# A nanobody interface on the chaperone MftB

A loop histidine marks this site on MftB, the mycofactocin biosynthesis chaperone of an Acidimicrobiaceae bacterium, where a 118-residue nanobody meets both loops and helices. All structures and effects on binding described here come from computation, not experiment.

Target sequence: MIDLKLRYRLADGIAIRKESFGAISYNQLTRQLVVITGGDVIPLIQAMGGYESLSEVMDQVLAGHDHMEIISAMNDLESRGVICETTA

Starting nanobody: EVQLVESGGGLVQAGGSLRLSCAASGSTFSIVPSRWYRQAPGKQRELVASILLSGNTYYVDSVKGRFTISRDNAENTLYLQMNSLKPEDTAVYYCWDLRGGPNFRDYWGQGTQVTVSS

Computed backbone of the complex, before any changes:
């Protein structure tokens, strides 16, 4: 479960390749492949490492847009090992 | 590398219309979110409109019902249709894109002047 107050990053081994339908996330360490079809999350997961929290990067990337569908997508990506919390 | 070039600005009387265009190049995909900002002289830059990959749109209250943001993914072009223009809409209009990565880099166009005379 993601925590909006925390900083997140791509998990170790993850490479993202943009595609017309969204993106493919490939974990070079586990060989796991995750297809990302809701493209609105892609700029967020690529930018999140430069912000102190998910809430900050979501405000920047989504501006005035509703965040709820993106929060759901982020929880799914965390559960599949695409993103993880950045520990200090 | 993404390059953003705005066009379509000009001088128009109040009540008139303009259509701004922003061409984006150097990417294999449409860049999202895509936004229009504006800045009047001596004022802070403000967000005008935004469109996500899903097609979901956002508008600042002062332009709702008058402005329409759209994107043509085949031409990699962002548009802002501006109707019922008011003198308070006078500003330099910028398109904007965010390129993700460890060193975040905003891309701004050079801007196009919109002047609405009363």

Numbering is sequential along each chain and follows no antibody scheme. Each mutant derives from the current lead, initially the starting nanobody.

## The histidine loop and its surroundings

If valine in place of the binder's Arg35 is tested, it should come out behind the current lead. This CDR1 arginine hydrogen-bonds to the backbone of target Gln60 and Val61 and rests against Ala63. Valine has neither the reach nor the donors, which may explain why the mutant finds no reliable pose.

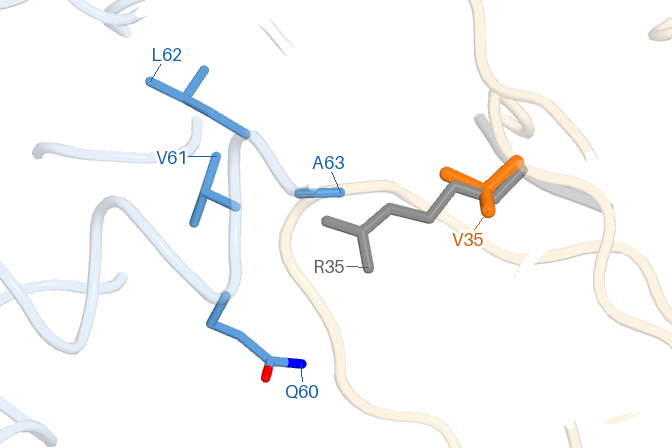
Valine (orange, new) in place of binder Arg35 (gray, old), laid onto the earlier pose beside target Gln60, Val61 and Ala63 (blue). The close-ups each come from a single predicted structure, whose polar contacts are dashed; the discussion ignores those that don't recur across predictions.

With asparagine in place of Leu52, the binder is predicted to hold the target more loosely. The CDR2 leucine lies against target Asp40, Leu62 and His65, whereas the mutant cannot be placed confidently. A polar amide probably suits this partly nonpolar surface less well.

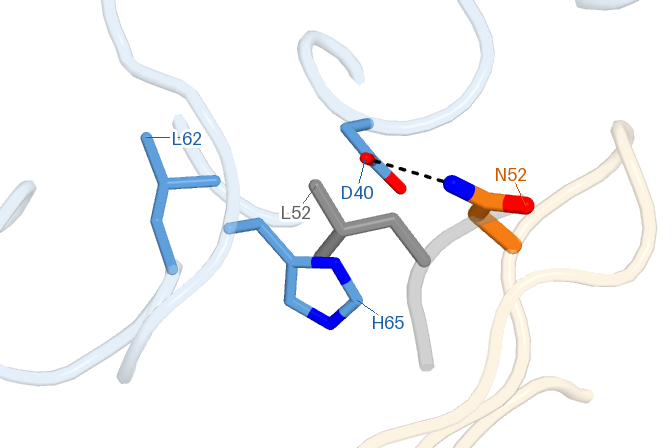
Asparagine in place of binder Leu52, with target Asp40, Leu62 and His65.

Think of aspartate in place of Ser30, with serine in place of Leu53, as a predicted upgrade to binding. Binder Ser30 has no steady partner, but Asp30 forms a salt bridge with target Lys18. Binder position 53 keeps its hydrogen bond to target Asp40, a backbone interaction. The charge pair is a plausible cause, though neither substitution is isolated, and both carry forward.

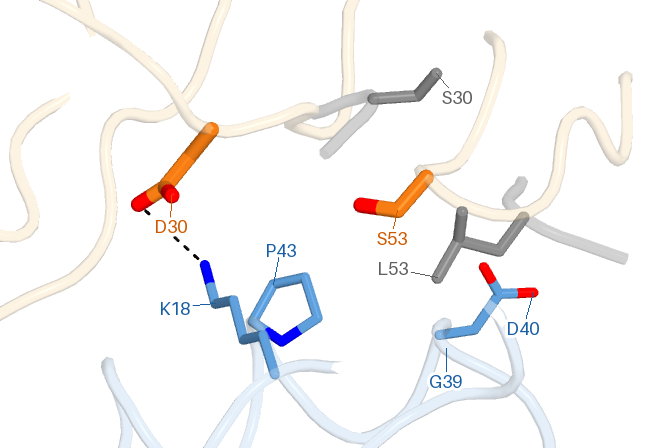
Aspartate and serine in place of binder Ser30 and Leu53, with target Lys18, Asp40 and Pro43.

If arginine in place of the binder's Tyr58 is tested, it should fall far behind the current lead. The tyrosine lies on target Gly64 and His65, and the mutant has no dependable pose. A flexible, charged chain seems a poor replacement for a flat ring against this loop.

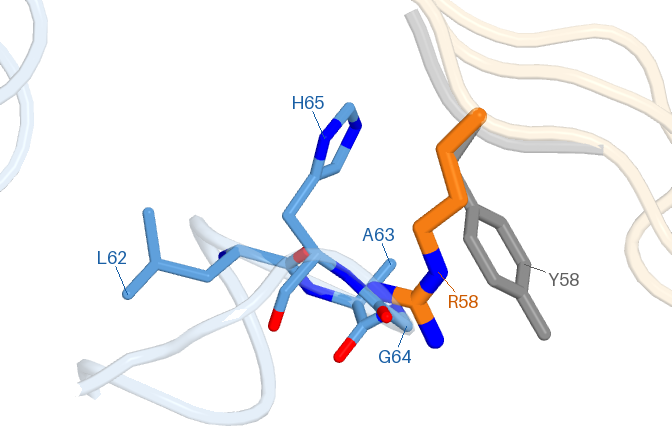
Arginine in place of binder Tyr58, laid onto the earlier pose beside target Gly64 and His65.

With leucine in place of Ser50, the binder is expected to bind far more loosely. The serine both touches and hydrogen-bonds to target His65, while the mutant's placement is uncertain. Leucine removes the hydroxyl and adds bulk, and either change could disturb the fit.

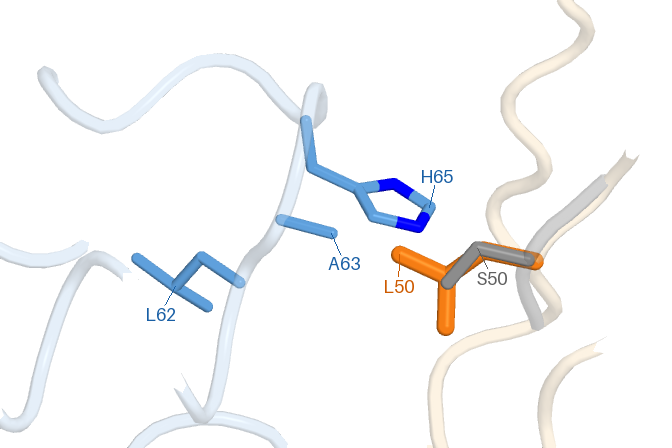
Leucine in place of binder Ser50, laid onto the earlier pose beside target Leu62 and His65.

## CDR1 and the adjoining CDR2 surface

Alanine in place of the binder's Pro33 can be regarded as a modelled gain in binding, and it enters the current lead. Proline contacts target Pro43, whereas alanine only grazes target Val61. Nearby, binder Ile31 gains a backbone hydrogen bond to target Gln46, and binder Val32 meets target Pro43 and Gln46. Removing the rigid ring may let CDR1 resettle. This apparently outweighs the loss of the Asp30 salt bridge and of contacts from binder Arg35 and Leu52 to target Ala63 and Leu62, respectively.

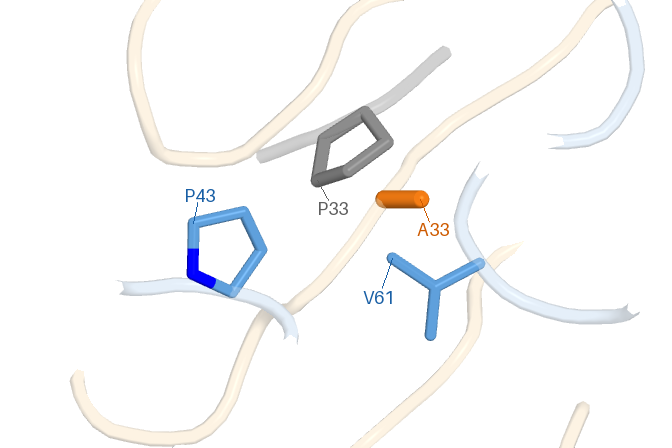
Alanine in place of binder Pro33, with target Pro43 and Val61.

If leucine, tyrosine and glycine in place of binder Phe29, Leu52 and Ser54 are tested, the mutant should trail the current lead by a wide margin. Phe29 has no steady contact, but Leu52 sits among target Asp40, Pro43, Val61 and His65, and Ser54 hydrogen-bonds to that aspartate. No convincing pose remains, perhaps through crowding by tyrosine or loss of the serine hydroxyl.

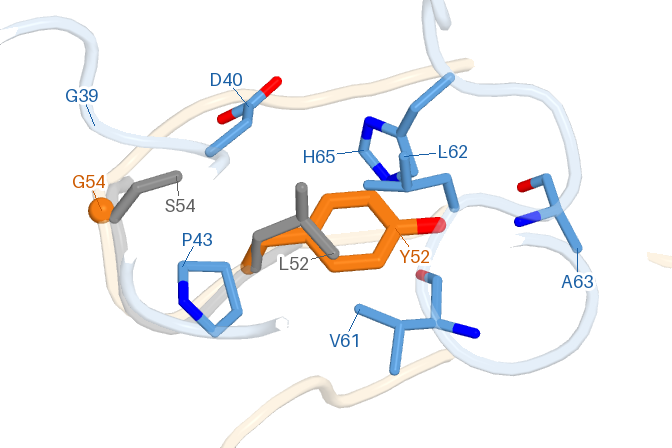
Tyrosine and glycine in place of binder Leu52 and Ser54, laid onto the earlier pose beside target Asp40, Pro43, Val61 and His65.

With serine, proline and glycine in place of binder Phe29, Ile51 and Ser53, predicted binding is far weaker. The first two positions have little or no contact, while Ser53 now hydrogen-bonds to target Gln46. The mutant cannot be positioned reliably. Proline may distort the CDR2 backbone and glycine may loosen it, but the substitutions' effects are inseparable here.

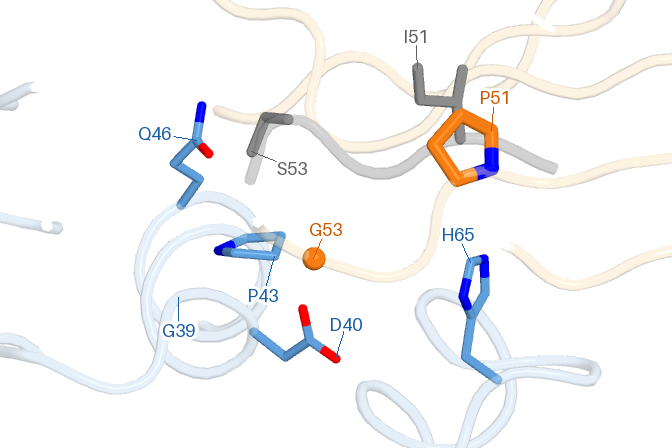
Proline and glycine in place of binder Ile51 and Ser53, laid onto the earlier pose beside target Asp40, Gln46 and His65.

## CDR3 against the helical face

Think of tyrosine in place of the binder's Phe104 as neutral for computed binding, leaving the current lead unchanged. Either ring covers target Ala47, Gly49 and Gly50, and the added hydroxyl finds no partner.

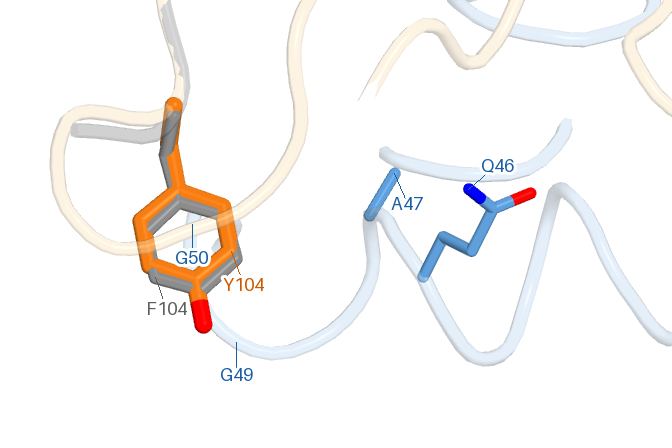
Tyrosine in place of binder Phe104, with target Ala47, Gly49 and Gly50.

If leucine and asparagine in place of binder Tyr58 and Gly100 are tested, the mutant should finish far behind the current lead. In CDR3, Asn100 only brushes target Gln46, as glycine does, and in CDR2, Leu58 still meets target Gly64 and His65. These contacts do not explain the loss.

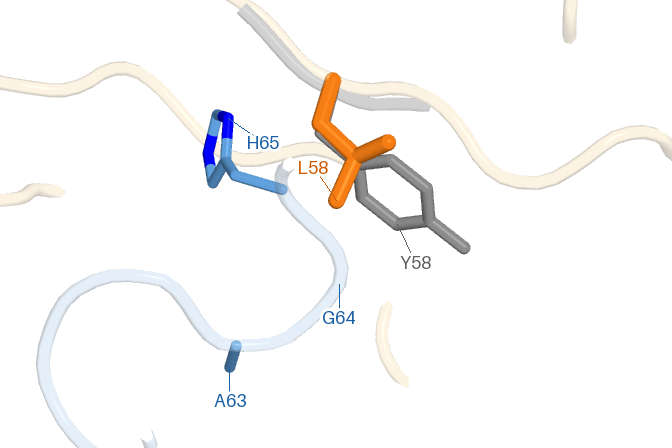
Leucine in place of binder Tyr58, with target Gly64 and His65.

With tyrosine in place of Leu98 and serine in place of Phe104, the binder is predicted to grip far more weakly. Tyr98 keeps leucine's contact with target Val61, reaches Ala47 and hydrogen-bonds to Tyr51. However, binder Ser104 scarcely reaches target Gly50, and binder Ile31 loses its bond to target Gln46. Lost nonpolar cover at 104 may outweigh the gains, although the tyrosine could also contribute.

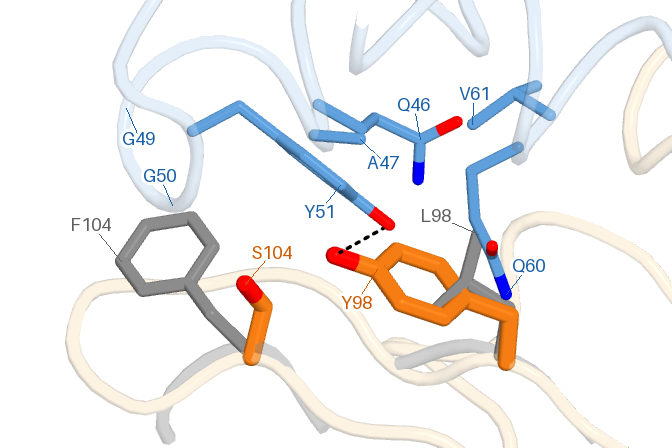
Tyrosine and serine in place of binder Leu98 and Phe104, with target Ala47, Gly50, Tyr51 and Val61.

## CDR2 and the loops it faces

Histidine in place of the binder's Ile51 is best regarded as neutral for predicted binding, and it is not retained. Isoleucine's marginal contact with target His65 disappears, while binder Ser54 gains one with target Pro43. Side chain 51 probably contributes little directly.

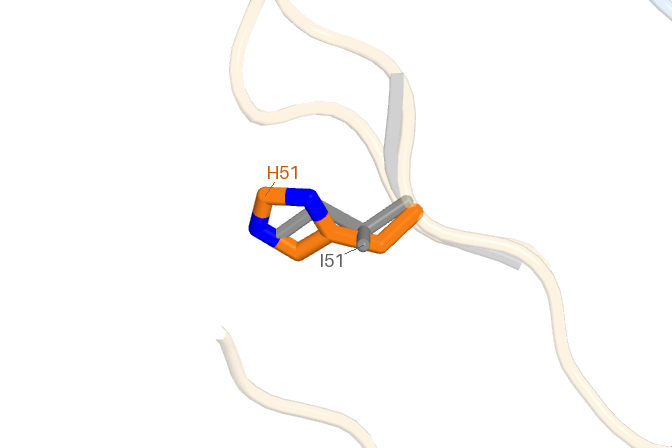
Histidine in place of binder Ile51, with no target residue close enough to draw.

If valine, alanine and arginine in place of binder Ser50, Ser53 and Tyr58 are tested, the mutant should rank far below the current lead. It lacks the hydroxyls that bond to target His65 and Gln46, as well as the ring on target Gly64 and His65, and no trustworthy pose emerges. Arg58, already unfavorable alone, may be sufficient cause.

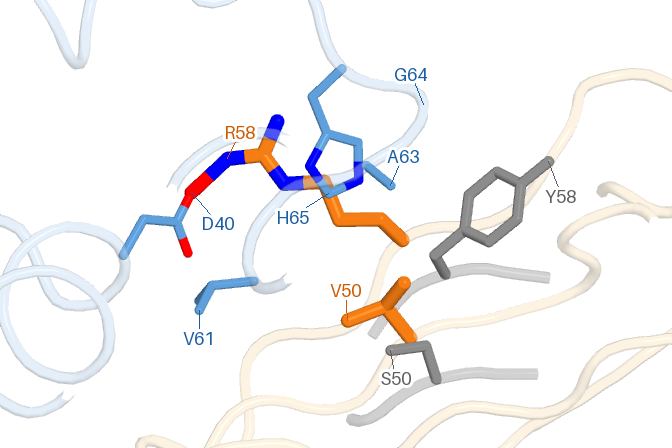
Valine and arginine in place of binder Ser50 and Tyr58, with target Gly64 and His65.

With threonine, tryptophan and isoleucine in place of binder Asn56, Tyr58 and Phe104, modelled binding is tighter, and all three carry forward. Thr56 preserves the hydrogen bond to target Asp40. Trp58 keeps tyrosine's contacts and adds a bond to the backbone of target Gly64, presumably through its indole NH. Ile104 stays on target Ala47 and Gly50 but exchanges Gly49 for Tyr51, while binder Leu52 shifts from target Asp40 to Leu62. No single substitution can claim the gain.

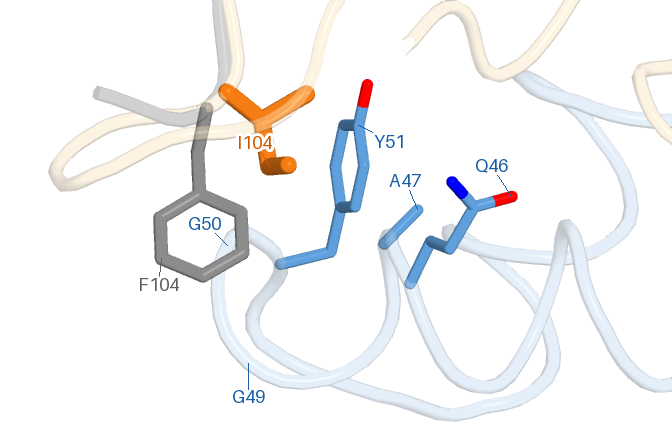
Isoleucine in place of binder Phe104, with target Ala47, Gly49, Gly50 and Tyr51.

## The helix around target Pro43

Think of leucine in place of the binder's Val32 as an expected upgrade to binding, and one that is retained. Both residues contact target Pro43 and Gln46, but leucine meets Ala47 instead of Val61, suggesting that the longer chain fits this helix better. The bonds to target Gln46 from binder Ile31 and Ser53 give way to one from Asp30, and binder Leu52 trades target Pro43 for Asp40.

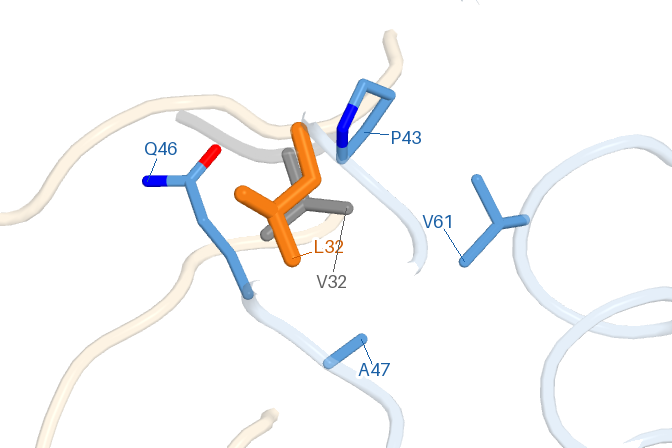
Leucine in place of binder Val32, with target Pro43, Gln46, Ala47 and Val61.

If proline, arginine and leucine in place of binder Ser53, Ser54 and Ile104 are tested, the mutant should come out level with the current lead, which therefore stands. Pro53 sits more fully on target Pro43, and Leu104 adds target Gly50. Conversely, Arg54 forfeits the bond to target Asp40, and binder Leu52 and Leu98 leave target Val61. Gains and losses may cancel.

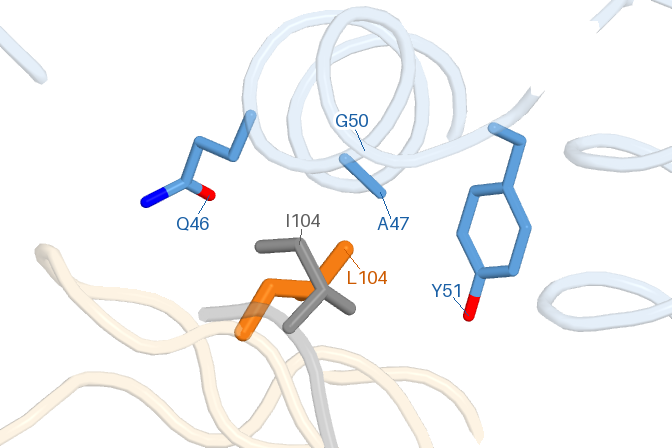
Leucine in place of binder Ile104, with target Ala47, Gly50 and Tyr51.

## The interface as a whole

The best design carries Asp30, Leu32, Ala33, Ser53, Thr56, Trp58 and Ile104, and it is predicted to bind far better than the start. Its interface is modelled with confidence and again includes the salt bridge to target Lys18.

Its sequence is: EVQLVESGGGLVQAGGSLRLSCAASGSTFDILASRWYRQAPGKQRELVASILSSGTTWYVDSVKGRFTISRDNAENTLYLQMNSLKPEDTAVYYCWDLRGGPNIRDYWGQGTQVTVSS

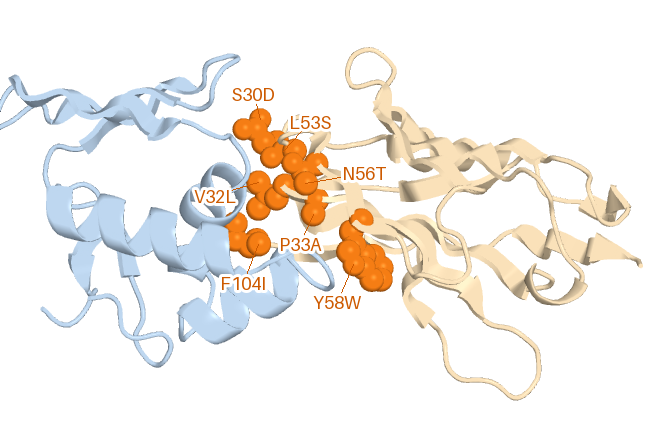
The final complex, with the target pale blue, the binder pale orange and side chains that differ from the start as orange spheres.

The predictions favor a binder that surrounds target His65 with a small hydroxyl at position 50, leucine at 52 and an aromatic ring at 58. They also favor arginine at 35, reaching the backbone of target Gln60 and Val61. Along the helical face, they prefer leucine at 32, alanine over proline at 33, and a sizeable, largely nonpolar residue at 104. The best design also offers target Asp40 short hydroxyl side chains at 54 and 56, target Lys18 an acid at 30, and target Val61 a leucine at 98, although none of these is examined alone.

The predictions argue against valine at 35, leucine at 50, asparagine at 52 and arginine at 58. Combined substitutions cast more tentative doubt on proline at 51, tyrosine at 52, leucine at 58 and serine at 104.